# Design review: a nanobody against a Spirochaetales glutaredoxin

The target is a glutaredoxin from a Spirochaetales bacterium, one of a family of small thiol-disulfide redox proteins.

Target sequence: MFEQVEFTAVPGTKTEHDIAILALSTCGFCKRGMEFLQAQHFAYRFIYLDLIPPELKQKVKEEFKAKFQSSLSYPALVLDRQKMTIGFIKRQWEELLGISTEEIPEVLPSDGTEVD

The binder is a 116-residue nanobody with this starting sequence: EVQLVESGGGQVETGGSLRLSCQASGSVSSIHNTAWFRQRPGKEREFVATIQVANDFITYGSSVKGRFTISRDNAKSTVYLQMNSLKPEDTAVYYCYALGDGRHSWGQGTQVTVSS

Predicted structure:
């Protein structure tokens, strides 16, 4: 899945899962999601789809929709090529990843817009 | 763009029930994720529940799990929060949230007051 594009690997001590982040380089919640993964010591891989050729971005979007029956939006977390979430809600990511970080509060979007 | 309007708030005694509704309008077909948050007096806005549209992946905050139920009705573009076994600690303004087309949308909030 997504084999036509090159991800950037980020090391971590928790390596049991394939964690792929589909992101945009200008996306604040993409950064916050990856900071959460790093703070929890997950190894993960990411790609900024706005920095690759548009035809490759389109192929990733088509693959995502074919697999998950959902249009792609950012950040998208794909777990073990099987499960996914769209957007960064810390508790939702914790549930997906099987962890709890109750001492870390939710980071909430401000009223207004964050554009893909 | 998506607009959200909450309803169903009010005053209820401890142990009672309320059902909140969040009506979405505008570009509702773009919605990927929906949630309820709340802000208790003197506290930061906190996560209550989320339901992801594509796969109905549901997550609850630890303080409400087992008492609250999130659900949605696609035909009405509406998300519900059924609140049972209410406690004074559940007194808050409840906010609906949606992520669609890379935009974060919030409702105006509905007050829930649980009296002893």
């Amino acid at each position: 899945m997504f084999e036509q594009v090159e991800f950037t690997a980020v090391p971590g001590t928790k390596t049991e899962h394939d964690i792929a982040i589909l992101a945009l380089s200008t996306c604040g919640f993409c950064k916050r999601g990856m900071e959460f993964l790093q703070a929890q010591h997950f190894a993960y891989r990411f790609i900024y789809l706005d920095l690759i050729p548009p035809e490759l971005k389109q192929k990733v979007k088509e693959e995502f929709k074919a697999k998950f029956q959902s249009s792609l939006s950012y950040p998208a977390l794909v777990l073990d090529r099987q499960k996914m979430t769209i957007g960064f809600i810390k508790r939702q990511w914790e549930e997906l990843l099987g962890i709890s970080t109750e001492e870390i509060p939710e980071v909430l979007p401000s009223d207004g817009t964050e554009v893909d | 763009e998506v607009q959200l309007v909450e309803s169903g708030g009010g005053q209820v005694e401890t142990g009672g029930s309320l059902r909140l509704s969040c009506q979405a309008s505008g570009s509702v077909s773009s919605i990927h994720n929906t949630a309820w948050f709340r802000q208790r007096p003197g506290k930061e806005r906190e996560f209550v529940a989320t339901i992801q549209v594509a796969n109905d992946f549901i997550t609850y905050g630890s303080s409400v799990k087992g008492r609250f139920t999130i659900s949605r009705d696609n035909a009405k573009s509406t998300v519900y929060l059924q609140m049972n076994s209410l406690k004074p600690e559940d007194t808050a303004v409840y906010y609906c949230y949606a992520l669609g087309d890379g935009r974060h949308s919030w409702g105006q909030g509905t007050q829930v007051t649980v009296s002893s």

The site on the target spans a strand from Met84 to Ile86, the nearby Ile89, and a helix bearing Arg91, Gln92, Glu95 and Leu96. It also takes in the loop around Ser73 and an acidic C-terminal tail containing Leu108 and Pro109.

Numbering is sequential along each chain, with no antibody scheme applied. All structures and binding changes are computed predictions, not measurements.

## 1. N55L/Y97L

After N55L/Y97L, predicted affinity is far lower than at the start. Binder Tyr97 in CDR3 originally rests against target Ile89 and Pro109, while Asn55 in CDR2 only grazes target Met84. The variant cannot be placed reliably. Losing the aromatic ring is the likelier cause, but the mutations are not separated.

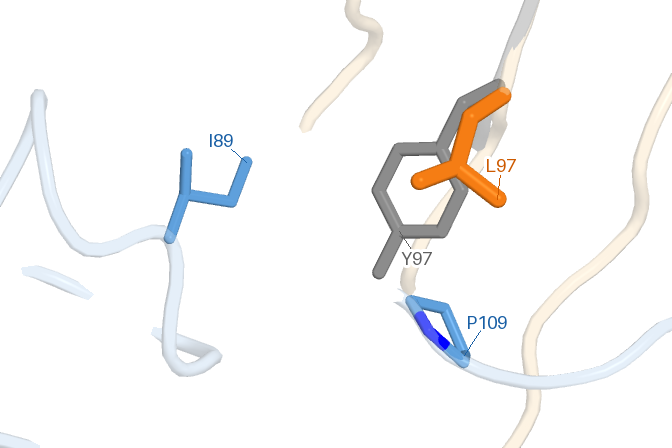
Y97L is laid onto the earlier pose, with the old side chain gray, the new one orange, and target Ile89 and Pro109 blue. Only one of the repeated predictions is pictured each time, with dashes for its possible hydrogen bonds; the discussion ignores those that don't recur across predictions.

## 2. L99H

The L99H variant is predicted to be beneficial and becomes the working design. In CDR3, histidine lies against target Ile86 just as leucine does, and binder Arg103 stops packing against target Thr113. A polar ring may suit these surroundings better, but the contacts do not explain the gain.

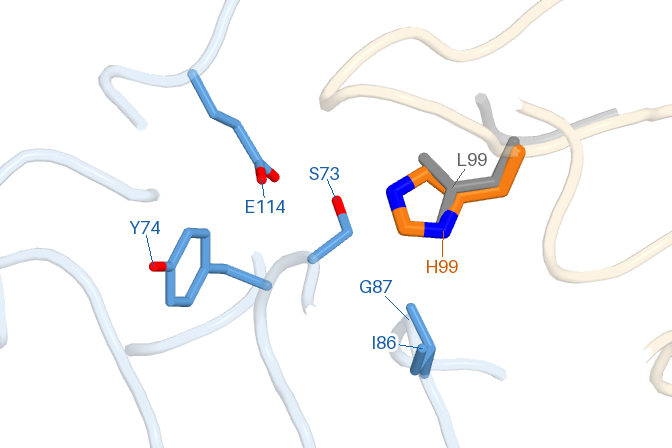
L99H is shown with target Ser73, Tyr74, Ile86, Gly87 and Glu114.

## 3. N33D

With N33D in place, modelled binding is far weaker than for the working design. Binder Asn33 in CDR1 hydrogen-bonds to target Gln92 and the Ile86 backbone, whereas the aspartate variant has no dependable pose. The side chains are similar in shape, which suggests that a negative charge is costly here.

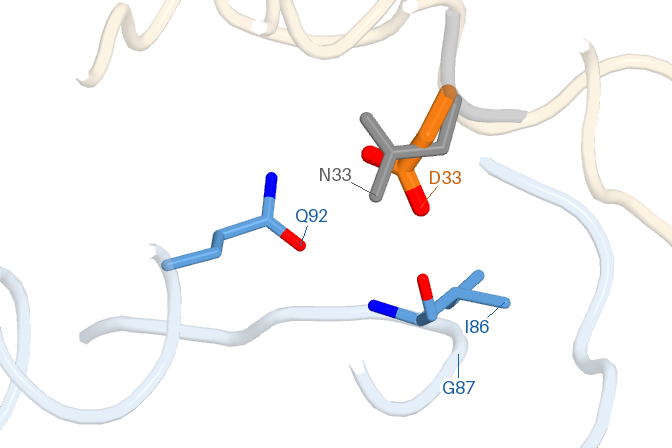
N33D is overlaid on the earlier pose near target Ile86, Gly87 and Gln92.

## 4. Y97D

Due to Y97D, the predicted interaction is severely undermined. No convincing complex emerges. Target Ile89 and Pro109 offer the tyrosine ring a nonpolar surface, which a short, charged aspartate is probably unable to cover.

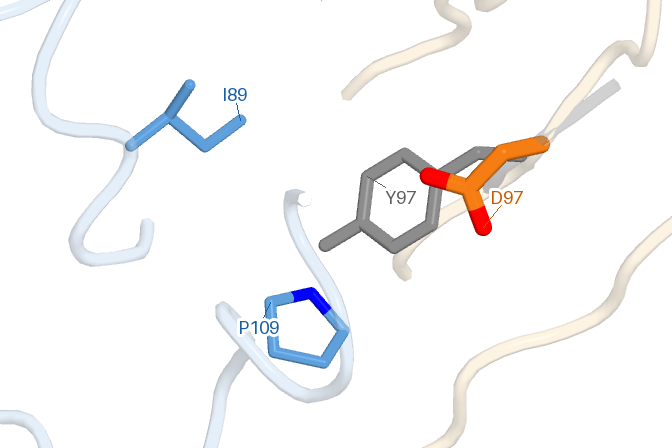
Y97D appears beside target Ile89 and Pro109.

## 5. T59K

T59K is expected to render the binder far less sticky toward the target. Binder Thr59 in CDR2 fits against Arg91, Gln92 and Glu95 on the target helix, and with lysine the binding mode is uncertain. Although Glu95 offers an opposite charge, lysine may be too long or be repelled by Arg91.

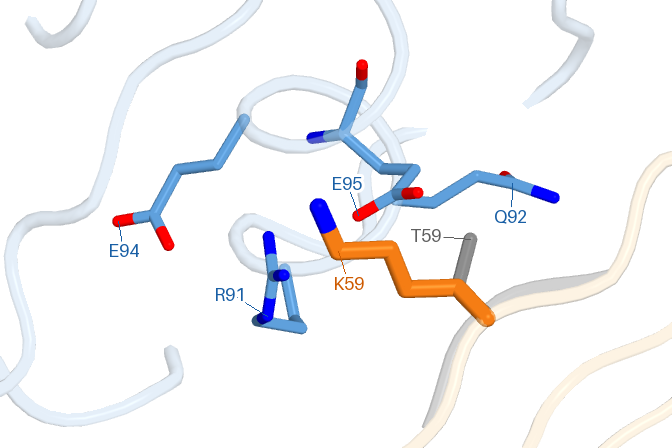
T59K is laid onto the earlier pose beside target Arg91, Gln92, Glu94 and Glu95.

## 6. N55S/R103K

After N55S/R103K, computed affinity is far lower. Binder Asn55 only brushes target Met84, and Arg103 is similarly marginal at target Gly112 and Thr113. These light contacts do not explain why two conservative mutations leave no reliable pose.

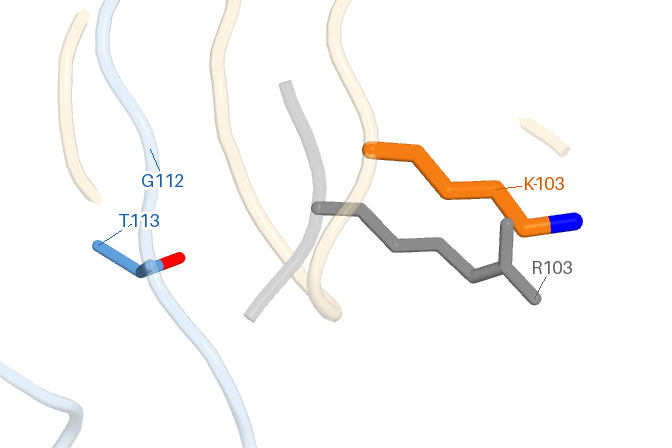
R103K is shown near target Gly112 and Thr113.

## 7. G102S

For G102S, the predicted verdict is detrimental. The backbone of binder Gly102 in CDR3 hydrogen-bonds to target Ser73, while serine finds no lasting partner. Binder His99 gains contacts with target Tyr74 and Gly87, but binder His32 and Trp106 lose hydrogen bonds to the target backbone at Ser71 and Pro109. The losses seem to outweigh the gains.

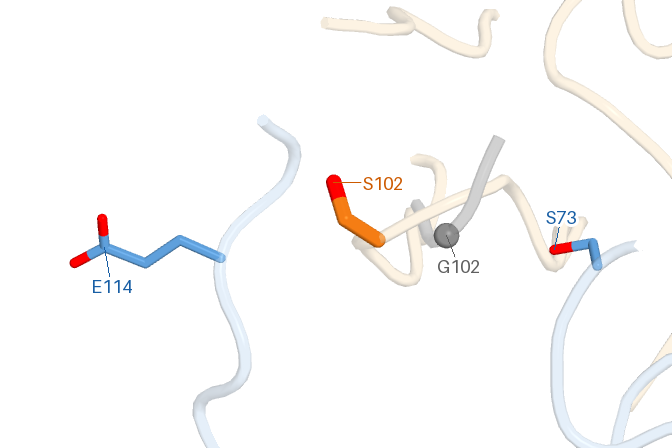
G102S appears with target Ser73 and Glu114.

## 8. G100A/G102N

With G100A/G102N in place, predicted binding is stronger, and both mutations join L99H in the working design. Where glycine bonds only to target Ser73, Asn102 hydrogen-bonds to Ser73 and Asp116 and pairs its backbone with that of target Val115. Binder His99 also gains a bond to Ser73.

Binder position 100 makes no steady contact before or after. Bridging the target's loop and tail through Asn102 is therefore a plausible explanation, though alanine could help by shaping CDR3.

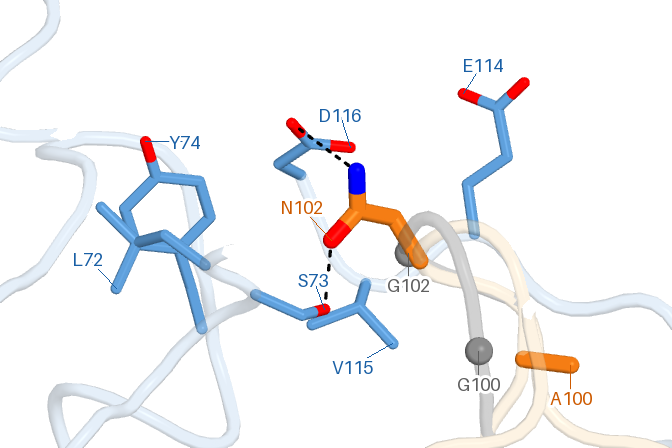
G100A/G102N is shown with target Leu72 to Tyr74 and Glu114 to Asp116.

## 9. T59Q/Y97H

Due to T59Q/Y97H, the modelled interaction is badly weakened. Binder Thr59, on the target helix, gives way to a longer residue, and Tyr97, on target Ile89 and Pro109, to a smaller, more polar ring. Either could account for the lack of a trustworthy pose.

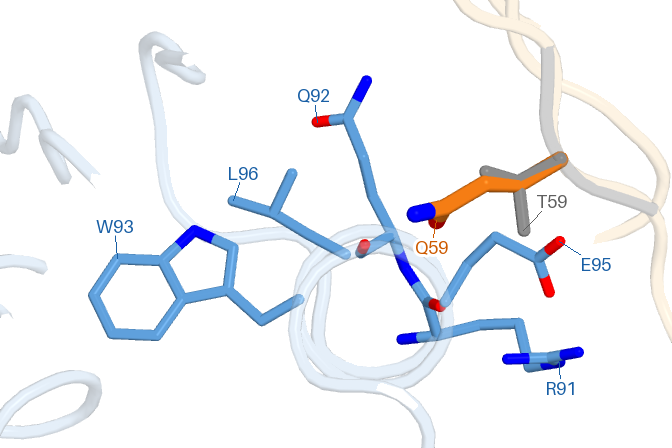
T59Q is overlaid on the earlier pose by target Arg91, Gln92, Trp93, Glu95 and Leu96.

## 10. F57S/N102Y

F57S/N102Y leaves the binder with a far weaker predicted hold on the target. Binder Phe57 in CDR2 covers target Thr85, Gln92, Glu95 and Leu96, a patch serine is probably too small to span. Tyrosine may also disrupt the bonds from Asn102 to target Ser73, Val115 and Asp116. The variant's placement is too uncertain to tell.

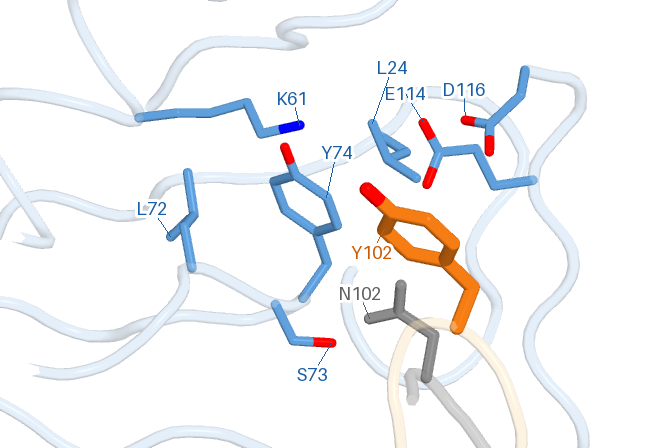
N102Y appears among target residues including Leu72, Ser73, Tyr74, Glu114 and Asp116.

## 11. H99L/N102D

After H99L/N102D, expected affinity is far lower. Binder Leu99 still meets target Ile86 but lacks histidine's bond to Ser73 and contact with Val115. Binder Asp102 keeps a bond to target Ser73 but loses Val115 and Asp116, perhaps through repulsion by the acidic tail.

The pose also shifts: binder framework residues Phe37 and Arg45 leave target Leu108, and Trp106 loses its bond to target Pro109.

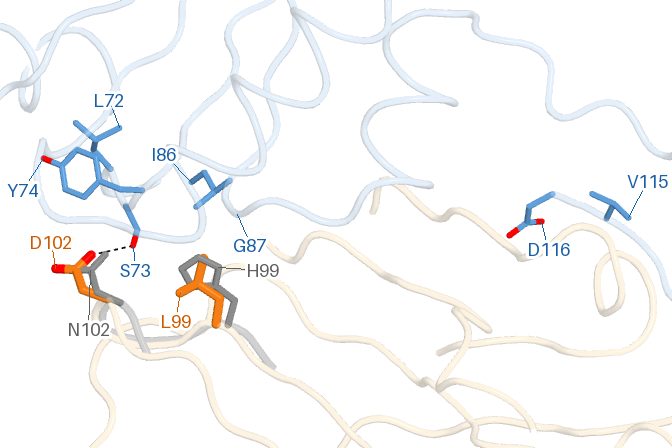
H99L/N102D is shown with target residues including Ser73, Ile86, Val115 and Asp116.

## 12. N102W/R103T

The N102W/R103T variant is computed to be detrimental. Binder Trp102 trades asparagine's hydrogen bonds for a backbone pairing with target Glu114. Binder Arg103, which in the working design forms a salt bridge with Glu114 and bonds to the target Gly112 backbone, becomes a threonine resting on target Thr113. A new bond from the binder Asp101 backbone to target Ser73 apparently does not compensate.

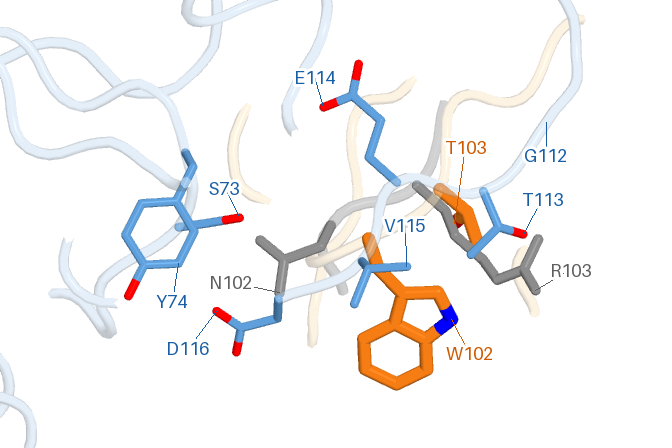
N102W/R103T appears with target Ser73, Tyr74 and Gly112 to Asp116.

## 13. T50Q/N102A

With T50Q/N102A in place, predicted binding is far weaker than for the working design. No clear binding mode remains. Binder Thr50 in CDR2 sits against target Gln92, where glutamine may be crowded, and alanine cannot reproduce the side-chain hydrogen bonding of Asn102 near target Ser73 and Asp116. Either could be responsible.

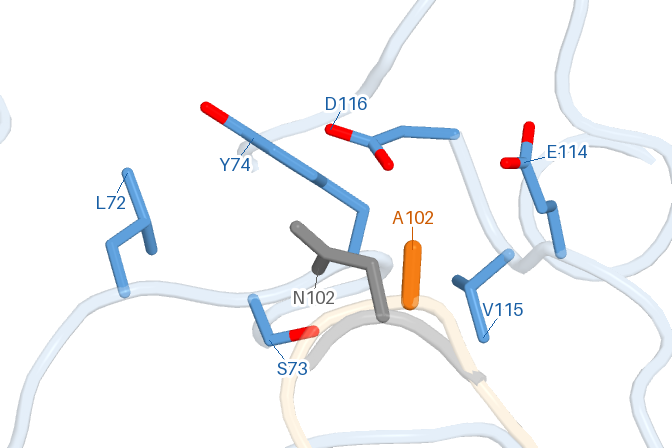
N102A is laid onto the earlier pose near target Ser73, Val115, Asp116 and their neighbors.

## 14. F57K/S105G

Due to F57K/S105G, the computed interaction is sharply undermined. The complex is no longer well defined. Binder Ser105 only skims target Asp111, so suspicion falls mainly on replacing the Phe57 ring, which lies across the target's strand and helix, with a flexible, charged chain.

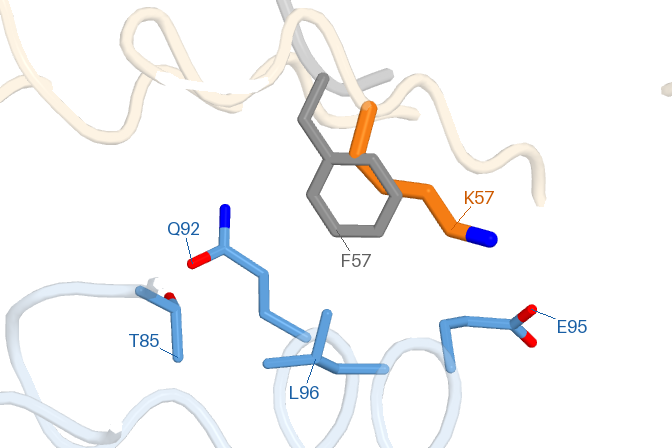
F57K is shown against target Thr85, Gln92, Glu95 and Leu96.

## 15. D101G

D101G leaves the binder's predicted hold on the target about the same, and the working design keeps Asp101. That aspartate has no persistent target contact, while glycine makes a backbone hydrogen bond to target Ser73. Added flexibility may offset the new bond.

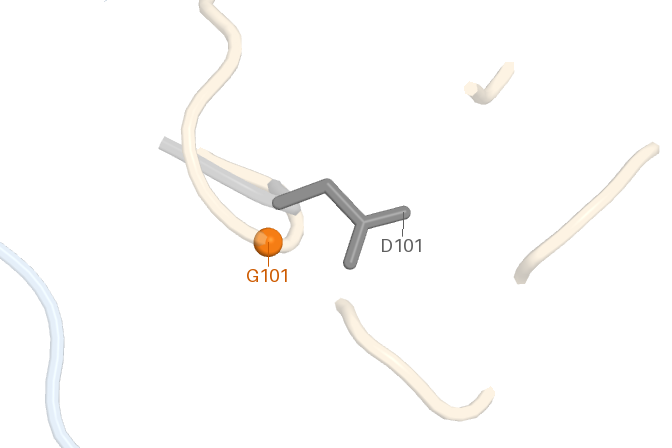
D101G is shown with no target residue close enough to be drawn.

## 16. A54D/F57P

After A54D/F57P, modelled affinity is far lower. Binder Ala54 sits at the fringe of target Phe68, Gln69, Ser70 and Met84, where a charge may be unwelcome. Proline removes the Phe57 ring from the target helix and may distort CDR2. No credible pose is available to test either idea.

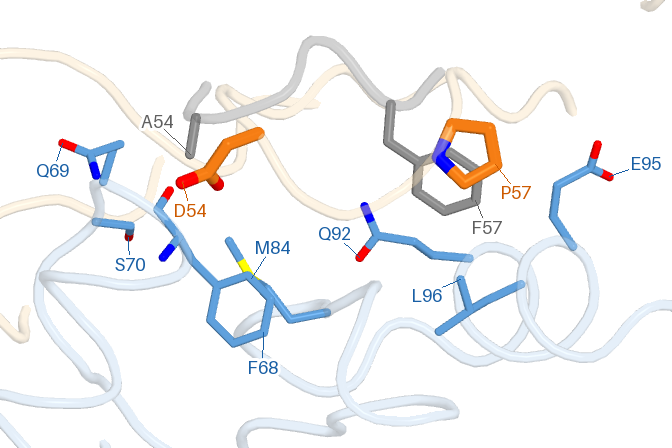
A54D/F57P is overlaid on the earlier pose near target Phe68 to Ser70, Met84, Gln92, Glu95 and Leu96.

## 17. N33M/D101G

For N33M/D101G, the predicted verdict is beneficial, and both mutations are kept. Binder Met33 gives up asparagine's bonds to target Ile86 and Gln92 for nonpolar contact with Ile89, while Gly101 again bonds to target Ser73.

Binder Phe37 now also reaches Ile89. Binder Gln52 leaves target Met84 and bonds to Gln92, and binder Asn55 takes up the bond to the Met84 backbone. Since D101G alone is neutral, the gain appears to come from methionine, though it may depend on having Gly101 alongside.

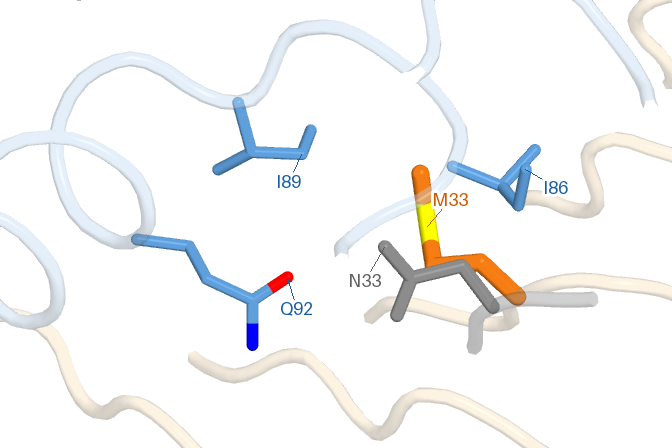
N33M appears with target Ile86, Ile89 and Gln92.

## The final design

The best design overall carries N33M/L99H/G100A/D101G/G102N and is predicted to bind far better than the starting nanobody, with a confidently modelled interface.

Final sequence: EVQLVESGGGQVETGGSLRLSCQASGSVSSIHMTAWFRQRPGKEREFVATIQVANDFITYGSSVKGRFTISRDNAKSTVYLQMNSLKPEDTAVYYCYAHAGNRHSWGQGTQVTVSS

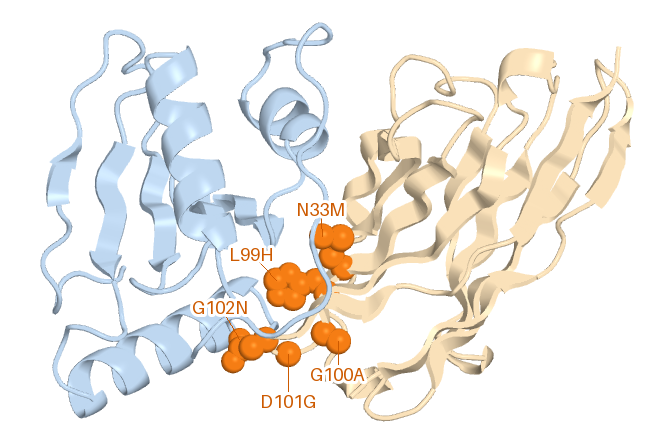
The final complex shows the target in pale blue and the binder in pale orange, with side chains that differ from the start as orange spheres.

## What this target wants

The predictions favor nonpolar cover for the target's hydrophobic patches: binder Met33 on Ile89, aromatic Tyr97 on Pro109, and aromatic Phe57 across Thr85 and the helix. Compact threonines at binder positions 50 and 59 appear to suit the surface around target Gln92. The evidence for positions 50 and 57 comes only from paired mutations. Binder His32, His104 and framework residues Phe37, Arg45, Phe47 and Trp106 also line the interface but are untested.

Around target Ser73 and the end of the tail, the predictions favor hydrogen-bonding side chains, with histidine at binder position 99 and asparagine at 102, the latter introduced alongside Ala100. They argue against aspartate at 33 or 97, lysine at 59 and serine at 102. Less certainly, they also disfavor removing the ring at 57, lengthening the side chain at 50, replacing Arg103, and placing an acidic or bulky aromatic residue at 102.